# A minibinder against a bacterial TIR domain-containing protein

The starting design is an 89-residue helical minibinder, and its target is a bacterial TIR domain-containing protein.

Target: MLKIFISYSIKDKKIAGELKRHFESYGAVECFVAHDDIIPGSHWEQEVLRNLESSDFFMPIHTKNIEGSYWCQQEAGFALAKNIKIIPLIPDVNGSDPVGFYAKYQGFKIKLSDLHGSAKQWLIKEGIIHIENSEELEKRIIIFEASNSFYEAGINTKSLFELEREFTTGDILRIVEITLKNNQILYSWEARKYLKPFFMKNVKIISKEQLEEFLKAE

Starting binder: QSLKEIVSHKNPNDRDDLRILLTDLERALANWDNDNEELLQYVKEAIRLTRKALAAKSEEEFREYTNKLNKTGYKIGKIADEQEQRAAQ

The predicted pose of the binder on its target:
Amino acid sequence: MLKIFISYSIKDKKIAGELKRHFESYGAVECFVAHDDIIPGSHWEQEVLRNLESSDFFMPIHTKNIEGSYWCQQEAGFALAKNIKIIPLIPDVNGSDPVGFYAKYQGFKIKLSDLHGSAKQWLIKEGIIHIENSEELEKRIIIFEASNSFYEAGINTKSLFELEREFTTGDILRIVEITLKNNQILYSWEARKYLKPFFMKNVKIISKEQLEEFLKAE
Amino acid sequence: QSLKEIVSHKNPNDRDDLRILLTDLERALANWDNDNEELLQYVKEAIRLTRKALAAKSEEEFREYTNKLNKTGYKIGKIADEQEQRAAQ
Repeated sequence: MLKIFISYSIKDKKIAGELKRHFESYGAVECFVAHDDIIPGSHWEQEVLRNLESSDFFMPIHTKNIEGSYWCQQEAGFALAKNIKIIPLIPDVNGSDPVGFYAKYQGFKIKLSDLHGSAKQWLIKEGIIHIENSEELEKRIIIFEASNSFYEAGINTKSLFELEREFTTGDILRIVEITLKNNQILYSWEARKYLKPFFMKNVKIISKEQLEEFLKAE
Repeated sequence: QSLKEIVSHKNPNDRDDLRILLTDLERALANWDNDNEELLQYVKEAIRLTRKALAAKSEEEFREYTNKLNKTGYKIGKIADEQEQRAAQ
């Protein structure tokens, strides 16, 4: 599990929330967003430091707003002291170049119009996901969706699940929805050999209603 | 032609496939040589549901019977697959 700590000015909360959602759409990625995940009135400093210390990457969102954020400065100081890998994110609109202790770090540019694409590009650059499989995965999901018999569903499900380690959270939810909407997949004994373990593995993502609908098809 | 093949290669949502499925299931029943009583009952039910689906007067009625037929098809496929696995050991 890759852990990313996103640091941001409260004025940029929307950007941070969207990046968290897009990063976490890849099943191997977990993001902590300090201001949304801290219980008010608790030992928030200990909570922030614990999450930051356990993070693989520290990603400050470098808009013009970050310079006035005491919390971001404190988080940055800890990341520097603990040698946590720092990747400043620089929006293409209202972004600011890193200064001070951050001036030595090469920022990663993000497009506010395509935050998902920006998150994906960074994950590819870091070697966490592989570009060569994403086009093939899309092709196999389309073929899986088009299954027109129990036999086809069995073959297409087997082929799709050869790429299971590359599934994003979005892919998981899409495959679940396709399964429940296509009765040639849902009731295929051969397809269910792959799909039942898959549904059980992803119970935290799949709604209780979706899981019940899948299991009741037995 | 095995029961697994019969139920796996036909799409119950397609009326032409249902006519073929009915013919194949009726032939399997006429030549029945399987000691699994549960499988026999599911094959009989699949025949009944296929006839009901082909006689449906509305798309809603058709979907009702084909939904039940898909559930029955799963049961047939599972039992037939388990029999093939035991025979292969």

The binder meets the target with helix 1, the loop after it, and helix 4. In helix 1, K4 forms a salt bridge with target E190, and S8 makes backbone hydrogen bonds with target F150 and Y151. The loop offers N11 and N13 to target N148 and N183. Helix 4 lies along target Y187, W189 and K193.

All the effects described here are computed from the interfaces of predicted structures, and none is measured. Each candidate makes one substitution in the running best and is compared with it.

## Helix 4 near N183 and Y187

Q: Binder N67, in helix 4, only grazes target N183. What impact does N67->D have on predicted binding strength?

A: Predicted binding strength increases, and this candidate becomes the running best. D67 still only grazes N183, while binder K75 loses its hydrogen bond to the backbone of target E218. The contacts do not explain the gain.

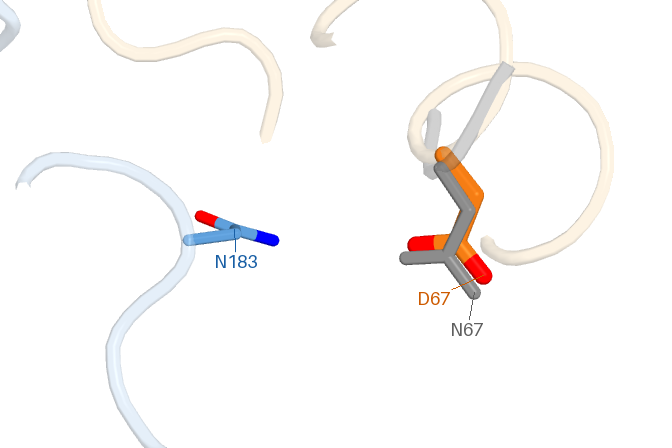
N67->D beside target N183, with the old side chain in gray, the new one in orange and the target in blue. Here and below, any dashes link polar atoms that lie close in one sampled model; the text counts only contacts that most of the models share.

Q: Binder N70 rests against target F150 and Y187 and hydrogen-bonds to Q184. How does N70->Q alter the modelled interaction?

A: The modelled interaction is greatly diminished, with no reliable placement for the binder, so N70 stays. Glutamine keeps the amide but adds a carbon, which may push that group past its partner.

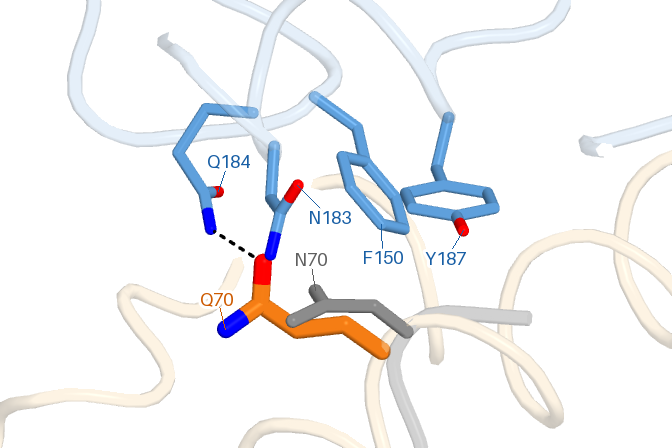
N70->Q with target F150, N183, Q184 and Y187.

Q: Binder K71 lies against target Y187. In short, what is the expected effect of K71->D?

A: It is expected to diminish binding sharply, and K71 is kept. No trustworthy complex emerges. Lysine can lay its long chain across an aromatic ring, which the short, negative aspartate probably cannot imitate.

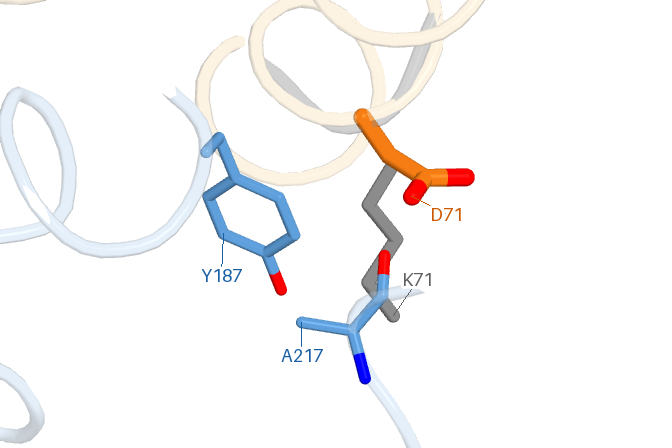
K71->D overlaid on the earlier design's pose, with target Y187 and A217.

## Where helix 1 meets the loop

Q: Binder H9 leans on target Y151. Does H9->Y make a weaker binder in the prediction?

A: Yes, the prediction is for a much weaker one, and H9 remains. The binder's position becomes uncertain. Tyrosine could in principle stack with Y151, so the contacts leave this loss unexplained.

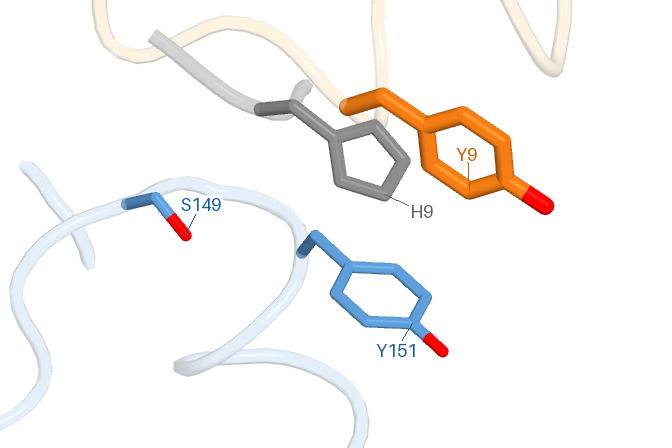
H9->Y with target S149 and Y151.

Q: Binder K10, in the loop, has only glancing contact with target Q184. What does K10->S do to computed binding strength?

A: Computed binding strength falls steeply, with no dependable docked structure, so K10 stays. So faint a contact hardly accounts for this. Lysine may matter through its charge or its influence on the loop's shape.

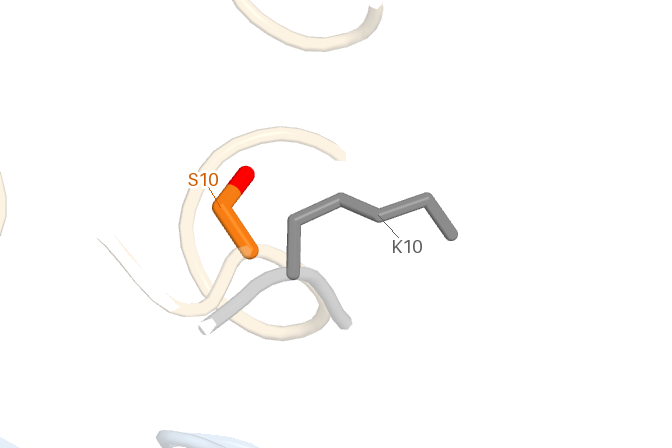
K10->S, with no target residue near enough to be drawn.

## Helix 4 around W189

Q: Binder Y74 nestles among target Y187, W189, R192 and E218. How does Y74->W change the predicted interaction?

A: The predicted interaction is severely diminished, and no convincing arrangement of the two proteins is found. Y74 is retained. Tryptophan is also aromatic, but its broader double ring may not fit among these neighbors.

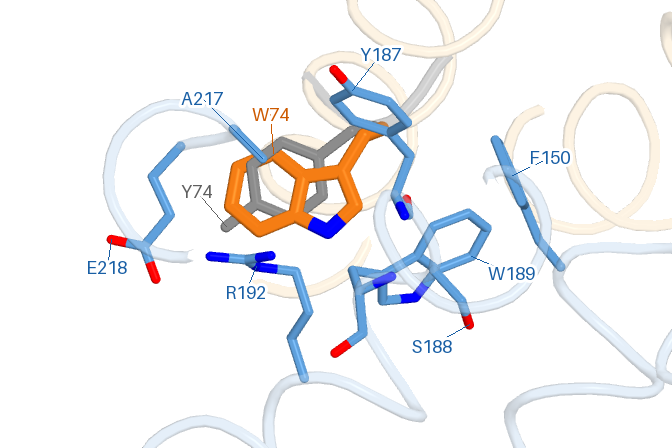
Y74->W overlaid on the earlier design's pose, with target residues including Y187, W189, R192 and E218.

Q: Take the same tyrosine, amid the same neighbors. Briefly, what should we expect from Y74->M?

A: Binding is expected to drop a long way, and the tyrosine stays. The complex cannot be placed with confidence. Methionine is hydrophobic and flexible, but lacks the flat face that plausibly suits target Y187 and W189.

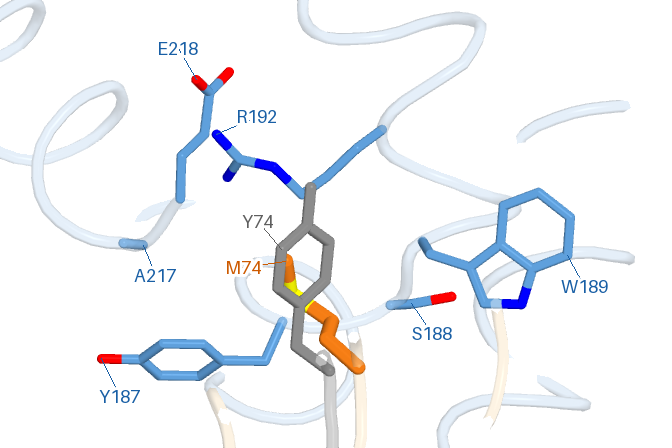
Y74->M with target residues including Y187, W189, R192 and E218.

Q: Does Y74->H, which puts a smaller ring in this position, weaken modelled binding?

A: Yes, modelled binding is far weaker, with the docking unresolved, and Y74 holds its place. Taken together, the replacements suggest that neither a ring nor hydrophobicity alone suffices. The site seems to need tyrosine's particular shape and reach, and perhaps its hydroxyl.

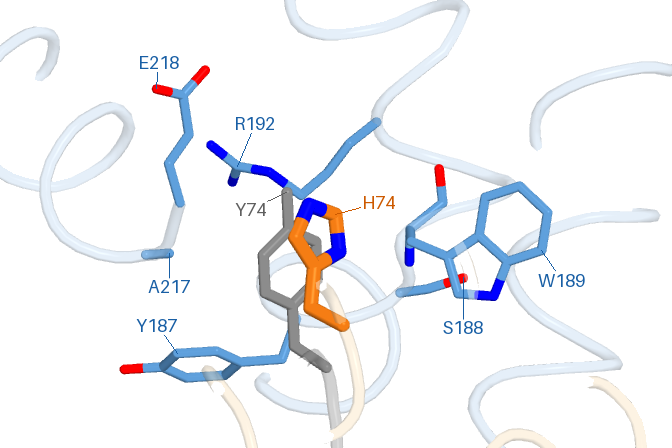
Y74->H with target residues including Y187, W189, R192 and E218.

Q: Binder G77, about a turn further along, scarcely reaches target W189. What is the impact of G77->V on predicted binding strength?

A: Predicted binding strength increases, and V77 joins D67 in the running best. Valine now presses against W189, probably filling space that glycine leaves open beside the ring. Elsewhere, binder V7 gains contact with target F150, and binder N13 loses its hydrogen bond to N183.

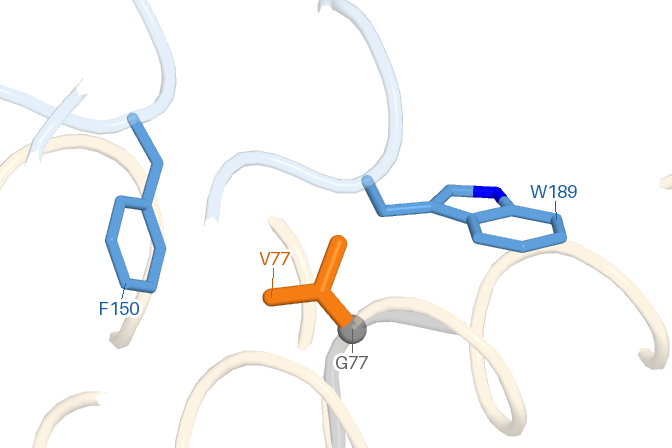
G77->V with target F150 and W189.

## The charged contacts and the loop

Q: Binder K4 forms a salt bridge with target E190. How does K4->R alter the computed interaction?

A: The computed interaction is much diminished, leaving no credible binding mode, and K4 is kept. Arginine preserves the positive charge, so the likelier difficulty is the length or shape of its bulkier tip.

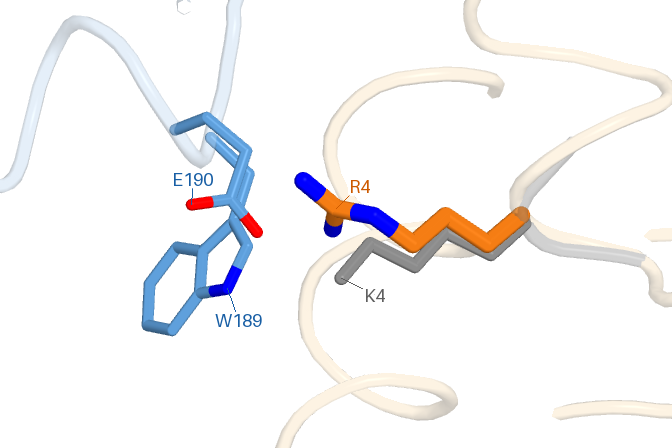
K4->R overlaid on the earlier design's pose, with target W189 and E190.

Q: Binder P12, in the loop, just brushes target Q184. What effect on binding is expected from P12->L?

A: It is expected to enhance binding, and L12 is carried into the running best. Leucine settles against target F150, and its backbone hydrogen-bonds to Q184. Replacing proline both frees a backbone NH and supplies a longer nonpolar side chain, and either could help.

The neighbors adjust too. Binder N13 regains its hydrogen bond to target N183, while binder N11 loses its hydrogen bonds to N148 and binder N70 loses contact with F150.

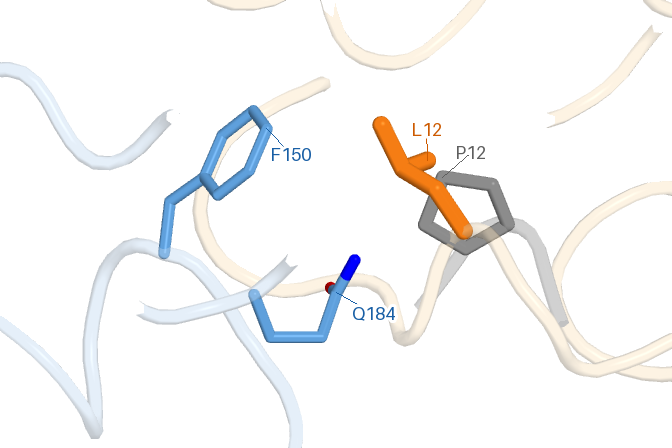
P12->L with target F150 and Q184.

Q: Binder D81, in helix 4, touches and hydrogen-bonds to target W189 and forms a salt bridge with K193, close to the like-charged E190. Does D81->E give a weaker predicted binder?

A: Yes, a far weaker predicted binder, so D81 remains. Glutamate still touches W189 and sits near E190, but the hydrogen bond and the K193 salt bridge are gone. Binder K4 also loses its bridge to E190. The extra carbon apparently misplaces the charge and upsets the surrounding network.

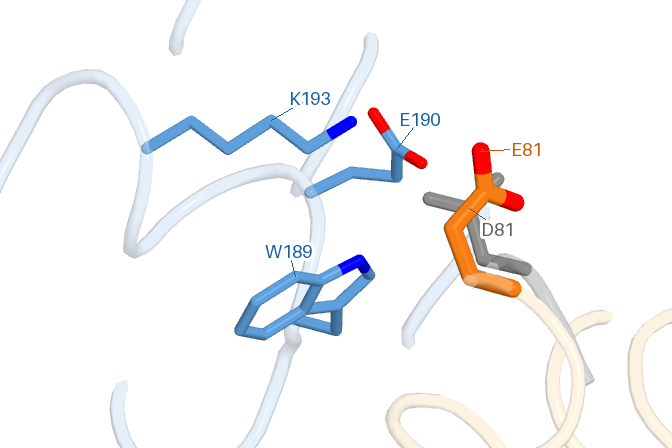
D81->E with target W189, E190 and K193.

## Around Y151, F150 and K193

Q: Binder H9 still leans on target Y151. What impact does H9->W have on modelled binding strength?

A: Modelled binding strength is essentially unaffected, and the running best keeps H9. Tryptophan touches Y151 as histidine does. Its tolerance argues against bulk alone as the trouble with tyrosine, although that substitution is made in an earlier design.

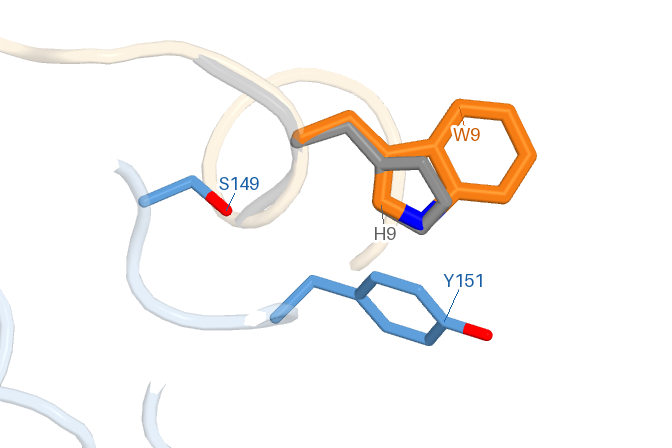
H9->W with target S149 and Y151.

Q: Binder L12 contacts target F150, with its backbone hydrogen-bonded to Q184. How does L12->E alter the predicted interaction?

A: The predicted interaction is greatly diminished, the binder has no secure placement, and L12 stays. Glutamate could offer the same backbone bond, which points to the side chain. A carboxylate is probably a poor neighbor for F150, where nonpolar proline and leucine are both accommodated.

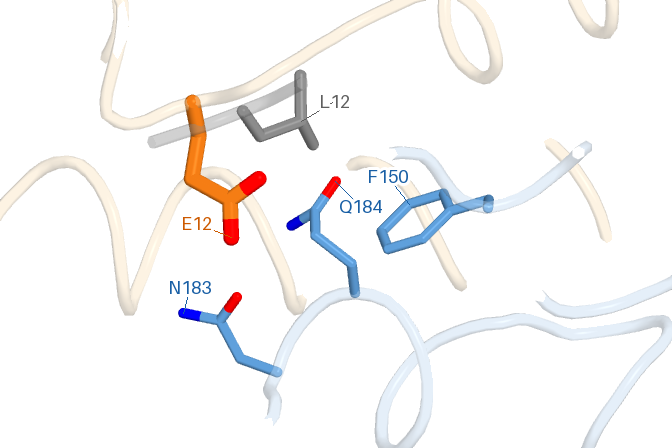
L12->E overlaid on the earlier design's pose, with target F150, N183 and Q184.

Q: Binder Q85, late in helix 4, lightly touches target K193. What is expected of Q85->L?

A: It is expected to have about no effect, and Q85 is retained. Leucine makes no lasting contact with the target, suggesting that this position lies outside the working interface.

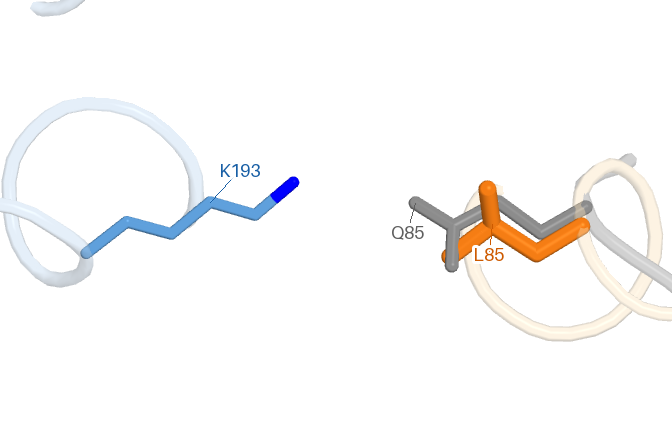
Q85->L with target K193.

## What the target wants from a binder

The best design overall carries N67->D, G77->V and P12->L. Its predicted binding is far better than that of the start, and its interface is modelled with confidence.

Final binder: QSLKEIVSHKNLNDRDDLRILLTDLERALANWDNDNEELLQYVKEAIRLTRKALAAKSEEEFREYTDKLNKTGYKIVKIADEQEQRAAQ

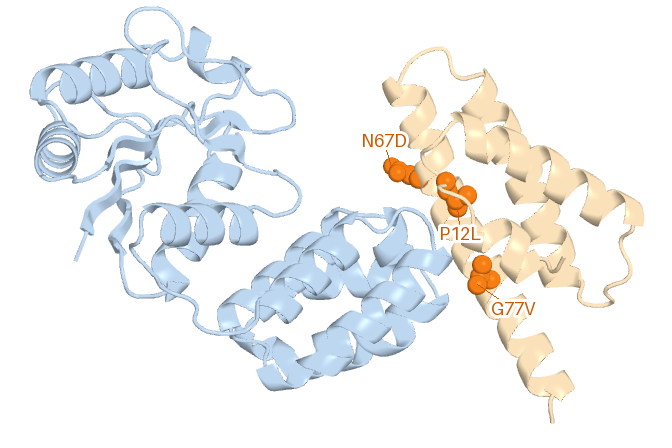
The final complex, with the target in pale blue, the binder in pale orange and the side chains that differ from the start as orange spheres.

The predictions favor nonpolar cover for the target's aromatic rings: binder L12 and V7 against F150, and binder V77 against W189. They favor tyrosine at binder position 74, among target Y187, W189, R192 and E218, with the long lysine at 71 alongside Y187.

For polar contacts, they favor exact reach: binder K4 for target E190, N70 for Q184, and D81 for W189 and K193. Binder S8 holds the backbone of target F150 and Y151 in both the starting and final designs, though it is never varied. Binder D67 and K10 are preferred for reasons the contacts do not reveal, while position 9 tolerates tryptophan and position 85 tolerates leucine.

The predictions argue against acidic side chains at binder positions 12 and 71, tyrosine at 9, serine at 10, and tryptophan, methionine or histidine at 74. They also warn against longer side chains at 4, 70 and 81, even when the charge or amide is preserved.